The target was a DNA-binding transcriptional regulator of the MarR family, from Betaproteobacteria.

Target sequence: MPDTPVSSDLRASMEAFFHAYMAFTAKPDEMLARRGLARVHHRILFFVAHTPGLSVKALLAALGVTKQAINIPLRQLMEMGLVEARAAEHDKRVKELTLTIEGRKLEESLHREQAKLLLAAFAGAGKDAHQGWLDVNLRLASHAK

Starting minibinder sequence: MTAEELEAEMWRLFRQLMEIDAVIQARAAAAAAAEGPNYDDQDWDTYDPGFDYAKLEELTNEYDRIWLELHRVFRQWAELVIIPLYQ

The predicted pose of the binder on its target:
Amino acid sequence: MPDTPVSSDLRASMEAFFHAYMAFTAKPDEMLARRGLARVHHRILFFVAHTPGLSVKALLAALGVTKQAINIPLRQLMEMGLVEARAAEHDKRVKELTLTIEGRKLEESLHREQAKLLLAAFAGAGKDAHQGWLDVNLRLASHAK
Amino acid sequence: MTAEELEAEMWRLFRQLMEIDAVIQARAAAAAAAEGPNYDDQDWDTYDPGFDYAKLEELTNEYDRIWLELHRVFRQWAELVIIPLYQ
């Protein structure tokens, strides 16, 4: 059983990460809830915004979900006029996703709220903390494979 | 509630979310296995009559409700812990 300062320090780091994630999603989820949308819809909007023409297969892989799990939320976004799909030129069975004008407006407003949080945190913590935060998170992300 | 009680409630709600997610993932895996080698993610909008979409919607709605409750508890916690640190 670890009872060293390193073990105690890692627990604090894990808790800080959890609390930061809650803060990061708080305002966006409020905004989404007003529209009857949830965390999964933000994740869809995010990936489609950052990879226009993303295939549905690639979206499923990015989200880590199956086709059955995506059916309802993706259909909801299309019915609301936020996401559109079109057949790919190279293979008409492949559906490629893009945000509509209204979908881009929503995603950008969600992004702006998260950017406000990050900018305030970096201003308070300083330039070295910003670079360290980026470096650590990129290293964590590299282990997702 | 105290900050400690709020944090404990946050972790309790988080554990409930993980339990619901595990059920959702297990049902999705079973559906993929039942289709076998013909499984094709690109037919995402084709109705699968062997899949219980109503149950998935029920689980998803409960997940979303608990997620919003977790955020409400988080805000109460933050008012006690975070805001005083910056005043």

All structures, and the effects of all replacements, were predicted by computation rather than measured.

In the first step, R75N was predicted to leave the design about as good a binder as the starting sequence. R75, on the binder's second helix, had formed a salt bridge with target E30, whereas the shorter, neutral asparagine found no lasting partner. A backbone hydrogen bond from binder W44 to target N71 also disappeared. Neither interaction seemed essential, and the starting design remained the parent sequence, the best design so far and the basis for the next variant.

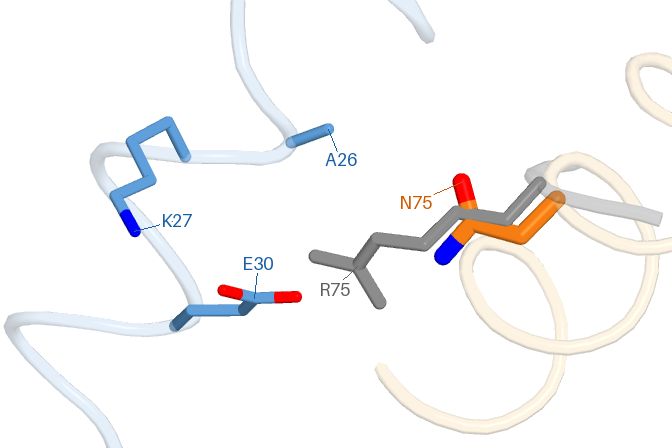
R75N beside target A26, K27 and E30, with the old side chain in gray, the new one in orange and target residues in blue. These views use one predicted model apiece and draw its polar contacts as dashes; the text counts only contacts that most of the models share.

The next replacement, M10F, lowered predicted binding and was set aside. M10, on the binder's first helix, had rested against target F18. A rigid ring may fit this spot less readily than a flexible methionine, but the variant could not be placed reliably on the target, so the cause remained uncertain.

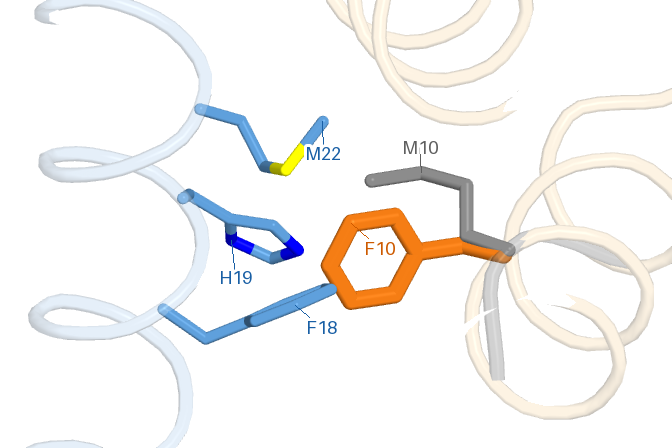
M10F, laid onto the earlier design's pose, with target F18, H19 and M22.

As a result of D41P, computed affinity increased. In the loop between the binder's helices, D41 had only grazed target V56 and K57, while proline settled against K57. Nearby, binder Q42 gained contact with target V94, and binder D45 made a backbone hydrogen bond to target R75. Because proline restricts the backbone, it may have held the loop in a shape suited to this surface. D41P entered the parent sequence.

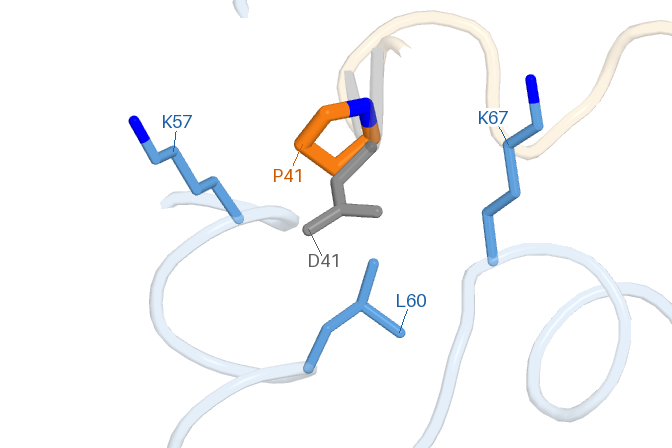
D41P with target K57, L60 and K67.

In the A28Y/L70S variant, modelled recognition of the target was far poorer, and the parent sequence was kept. Binder A28, on the first helix, had lain against target T66, and binder L70, on the second, against target F18 and M22. The variant had no dependable binding geometry. Tyrosine could have crowded the first site and serine could have stripped nonpolar surface from the second, but their effects could not be separated.

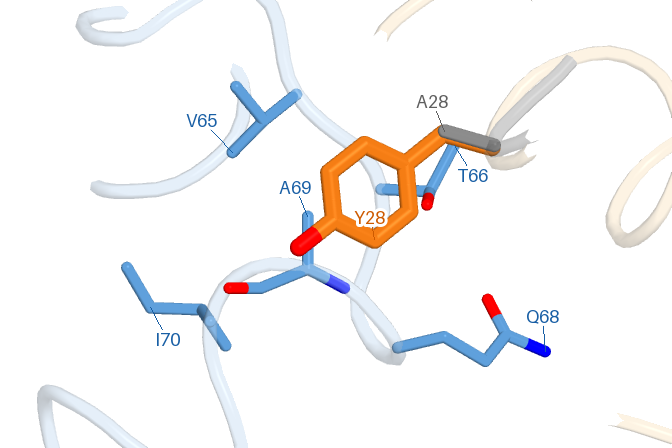
A28Y, laid onto the earlier design's pose, with target V65, T66, Q68, A69 and I70.

In our computational screen, D45I/Y53F was predicted to weaken binding greatly. Binder loop residue D45 had made the backbone hydrogen bond to target R75, and Y53, on the binder's second helix, had leaned on target N71. Both replacements removed polar groups near polar target residues, a plausible cost, although no trustworthy model of the new contacts emerged. Neither was carried forward.

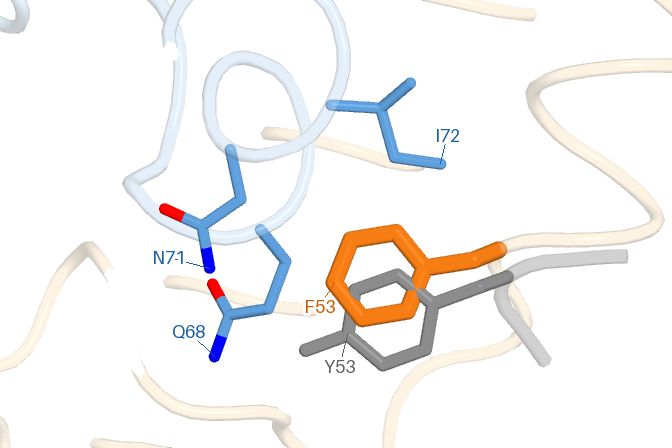
Y53F with target Q68, N71 and I72.

Against the parent sequence, F74H was predicted to make a better binder. On the second helix, phenylalanine had touched target H19, M22 and A23. Histidine kept the first two contacts and added a hydrogen bond to H19, suggesting that a ring with polar nitrogens suited this partly polar patch. Elsewhere, binder E35 gained a hydrogen bond to target Q68, binder W44 and L56 reached target R75 and A69, respectively, and binder E7 no longer sat near the like charge of target E15. F74H was retained.

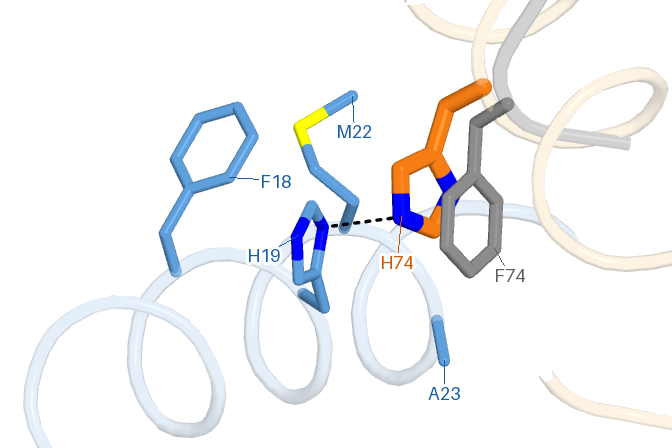
F74H with target F18, H19, M22 and A23.

In the following step, A29R kept predicted binding steady. Neither alanine nor arginine at this first-helix position made a persistent contact with the target, so the added length and charge apparently had nothing to act on. The replacement was not adopted.

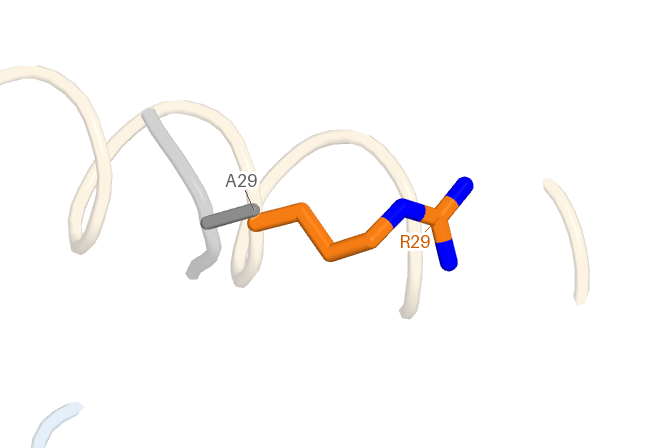
A29R, with no target residue close enough to be drawn.

With E35S, computed affinity held. E35, at the end of the binder's first helix, had made a salt bridge with target K67 and a hydrogen bond to target Q68, whereas serine merely brushed Q68. Polar pairs must compete with water, which may explain why these were worth little. The parent sequence kept its glutamate.

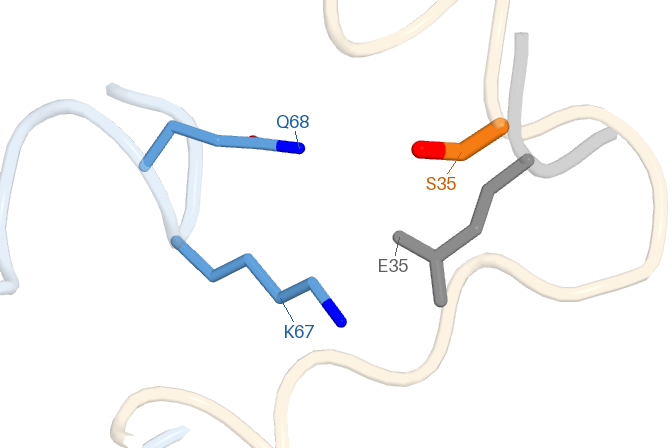
E35S with target K67 and Q68.

In the E7R/Y47Q variant, predicted recognition of the target was better. Neither original residue had a stable partner in the parent complex. On the binder's first helix, R7 now formed a salt bridge with target E15, placing a positive charge where the starting design had offered a negative one. In the loop, binder Q47 lay against target N71 and hydrogen bonded to it, as two amides readily can.

The surroundings shifted too. Binder Q42 bonded to the backbone of target K57, binder D45 formed a salt bridge with target R75, and binder Y53 met target Q68, while binder D40 and D43 lost their polar links to target K67. Since neither replacement was tested alone, the improvement belonged to the pair, and both joined the parent sequence.

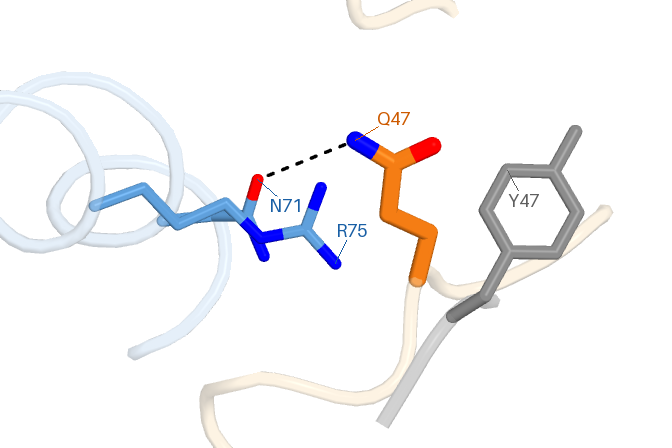
Y47Q with target N71 and R75.

A28G was predicted in our screen to leave binding essentially unchanged. Without its methyl group, binder position 28 scarcely reached target T66. Binder D45 gained a backbone hydrogen bond to target N71, while binder Q42 lost its bond to target K57 and binder L68 its contact with target A33. The small contact with T66 appeared dispensable, but with nothing gained, alanine stayed.

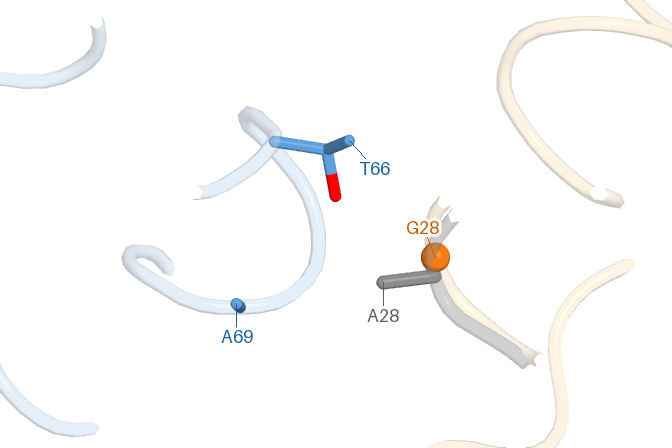
A28G with target T66 and A69.

Compared with the parent sequence, D43N was expected to give an equivalent binder. Aspartate and asparagine at this loop position both just skimmed target K67. The earlier salt bridge to that lysine was already absent from the parent, which may be why removing the charge mattered little. The bond from binder Q42 to target K57 again lapsed, and D43N was not kept.

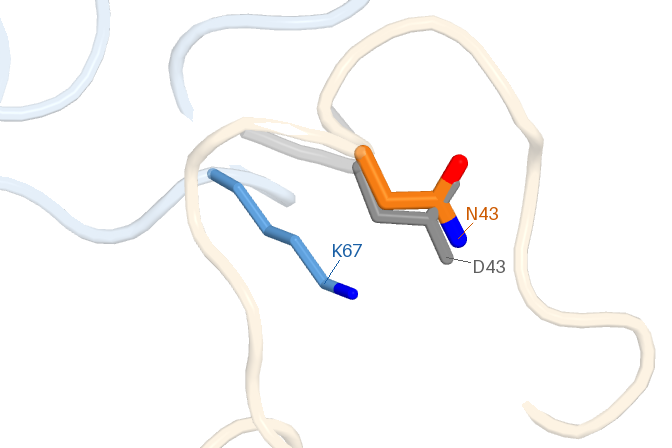
D43N with target K67.

On the second helix, E57Q kept modelled binding steady. Glutamine lay against target I72 as glutamate had, consistent with a contact that depended on shape more than charge. Binder Q47 gained contact with target R75 and binder R75 paired with target E30, while binder E35 lost its hydrogen bond to target Q68. The parent sequence stood.

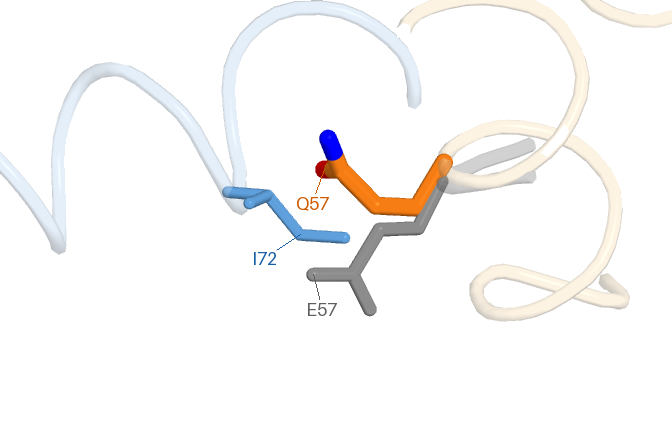
E57Q with target I72.

As a result of D40Q/H74I, predicted affinity decreased sharply, and the pair was discarded. Binder loop residue D40 had made only glancing contact with target K67, whereas binder H74 had touched target H19 and M22 and hydrogen bonded to H19. An isoleucine side chain cannot make that bond, so H74I was the likelier cause. The variant's placement was uncertain, however, and D40Q could not be cleared.

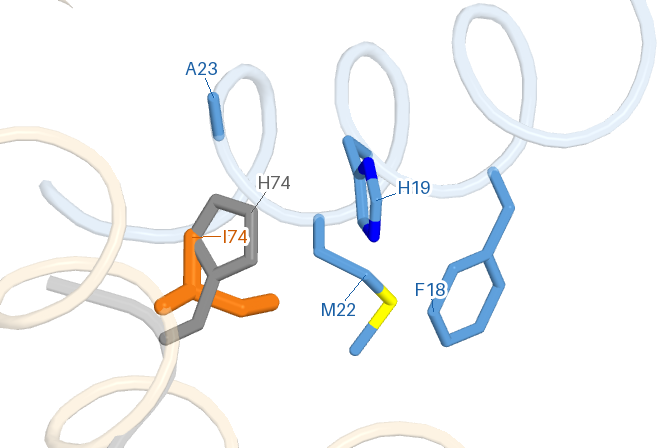
H74I with target F18, H19, M22 and A23.

In the W67N variant, computed recognition of the target was intact. The tryptophan, on the binder's second helix, had covered target Y21, M22 and R39 and hydrogen bonded to target D29. Asparagine preserved only the hydrogen bond. Binder Y53 and L68 gained contacts with target I72 and D29, respectively, while binder E57 left I72 and binder Q42 lost its bond to target K57. A donor for D29 may have mattered more than the large ring, or the new contacts may have compensated. W67 remained in the parent sequence.

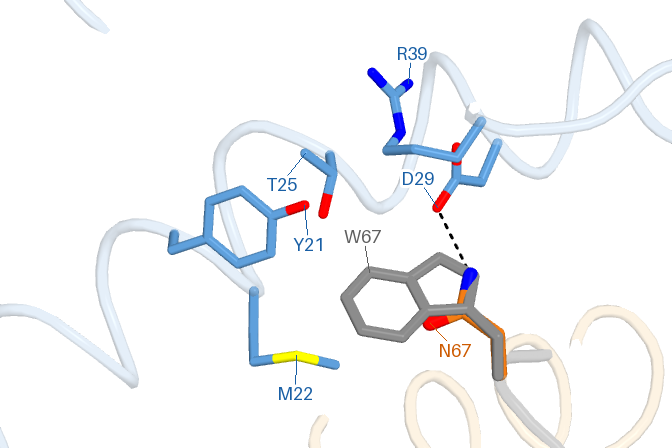
W67N with target Y21, M22, T25, D29 and R39.

Our screen predicted that A32T would leave binding much as it was. Alanine and threonine at this first-helix position both sat at the fringe of target T66 and Q68, and the added hydroxyl found no evident partner there. The replacement was not taken up.

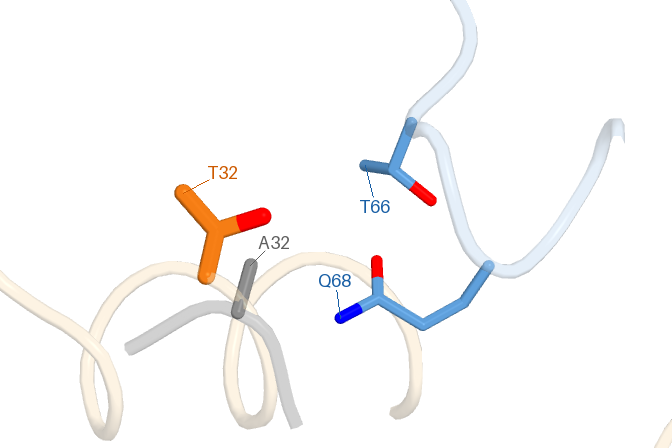
A32T with target T66 and Q68.

Against the parent sequence, L70S/H71Y was predicted to make a far poorer binder. On the second helix, S70 still touched target M22 but lost the contact that leucine had made with target F18. Binder H71 had nestled among target M22, T25, A26 and D29, hydrogen bonding to T25 and D29. Tyrosine lay on target M22, A23 and A26 and made neither bond. Other contacts came and went, including a new salt bridge from binder D40 to target R93.

Lost nonpolar contact and lost hydrogen bonds were both plausible causes. L70S had now appeared in two much poorer variants, but never alone, so its share was unresolved. Neither replacement was kept.

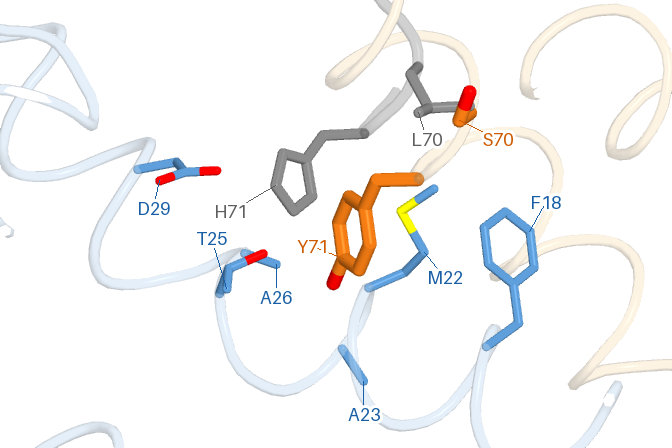
L70S/H71Y with target F18, M22, A23, T25, A26 and D29.

The pair W44L/H74T lowered predicted binding greatly. From the binder's loop, W44 had spanned target V56, I70, N71, L74, R75 and M78, a largely hydrophobic patch. The smaller leucine covered only V56 and L74, although it made backbone hydrogen bonds to N71 and R75. At binder position 74, threonine retained target M22 but lost both the contact and the hydrogen bond with target H19. Either loss could have contributed, and rearrangements elsewhere, among them a salt bridge from binder D45 to target K95, did not make up the difference. The parent sequence was unchanged.

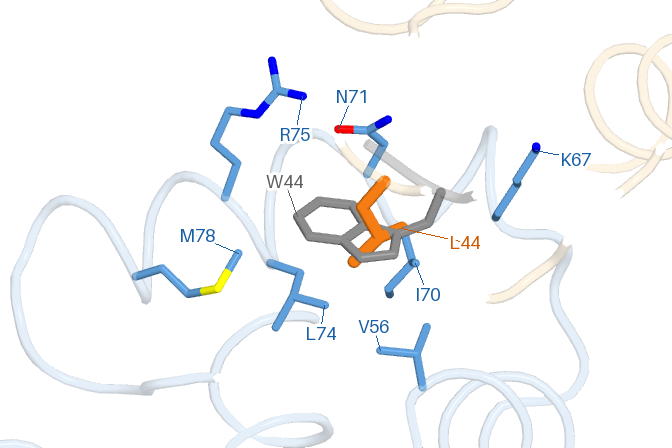
W44L with target V56, K67, I70, N71, L74, R75 and M78.

As a result of A28R/F51Y, computed affinity decreased. Binder R28 still met target T66, and Y51 in the binder's loop still met target Q68. Binder A31, however, lost contact with Q68, binder Q42 lost its bond to target K57, and target K67 exchanged its salt bridge with binder E35 for one with binder D48. A long side chain at position 28 may have displaced the end of the first helix, which would fit the results with glycine and tyrosine, but the added hydroxyl at position 51 could also have played a part. The pair was not retained.

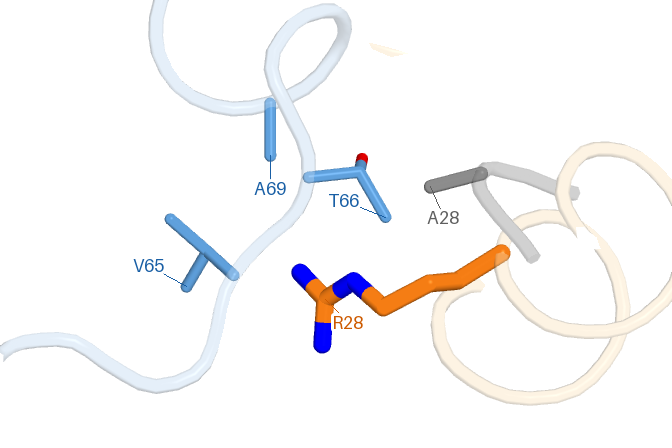
A28R with target V65, T66 and A69.

The best design of the series carried E7R/D41P/Y47Q/F74H. It was predicted to bind far better than the starting sequence, and its interface was modelled with confidence.

Final sequence: MTAEELRAEMWRLFRQLMEIDAVIQARAAAAAAAEGPNYDPQDWDTQDPGFDYAKLEELTNEYDRIWLELHRVHRQWAELVIIPLYQ

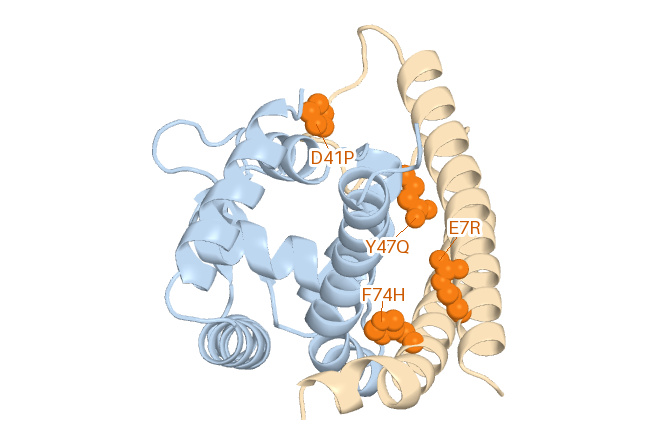
The whole final complex, with the target in pale blue, the binder in pale orange and the side chains that differ from the start as orange spheres.

Taken together, the predictions favored a binder that engaged two regions of the target. Along the helical surface from target E15 to D29, they favored histidine at binder position 74, able both to lie against target H19 and to hydrogen bond with it, and methionine over phenylalanine at position 10. Paired replacements suggested, less directly, a positive charge at binder position 7 opposite target E15, leucine at 70 against target F18 and M22, and histidine at 71 for target T25 and D29. Binder position 67 accepted either a large or a small hydrogen-bond donor to D29.

At the region from target V56 to M78, the predictions favored a binder loop with proline at 41 and, again on the evidence of pairs, a broad aromatic ring at 44, aspartate at 45 beside target R75, and glutamine at 47 beside target N71. Binder position 28 appeared best kept small, while the replacements tried at 29, 32, 35, 43, 57 and 75 made little predicted difference. The combinations to avoid were those that shrank the binder's hydrophobic side chains at 44 or 70, gave up its histidines at 71 or 74, added bulk at 28, or removed the polar groups at 45 and 53 together.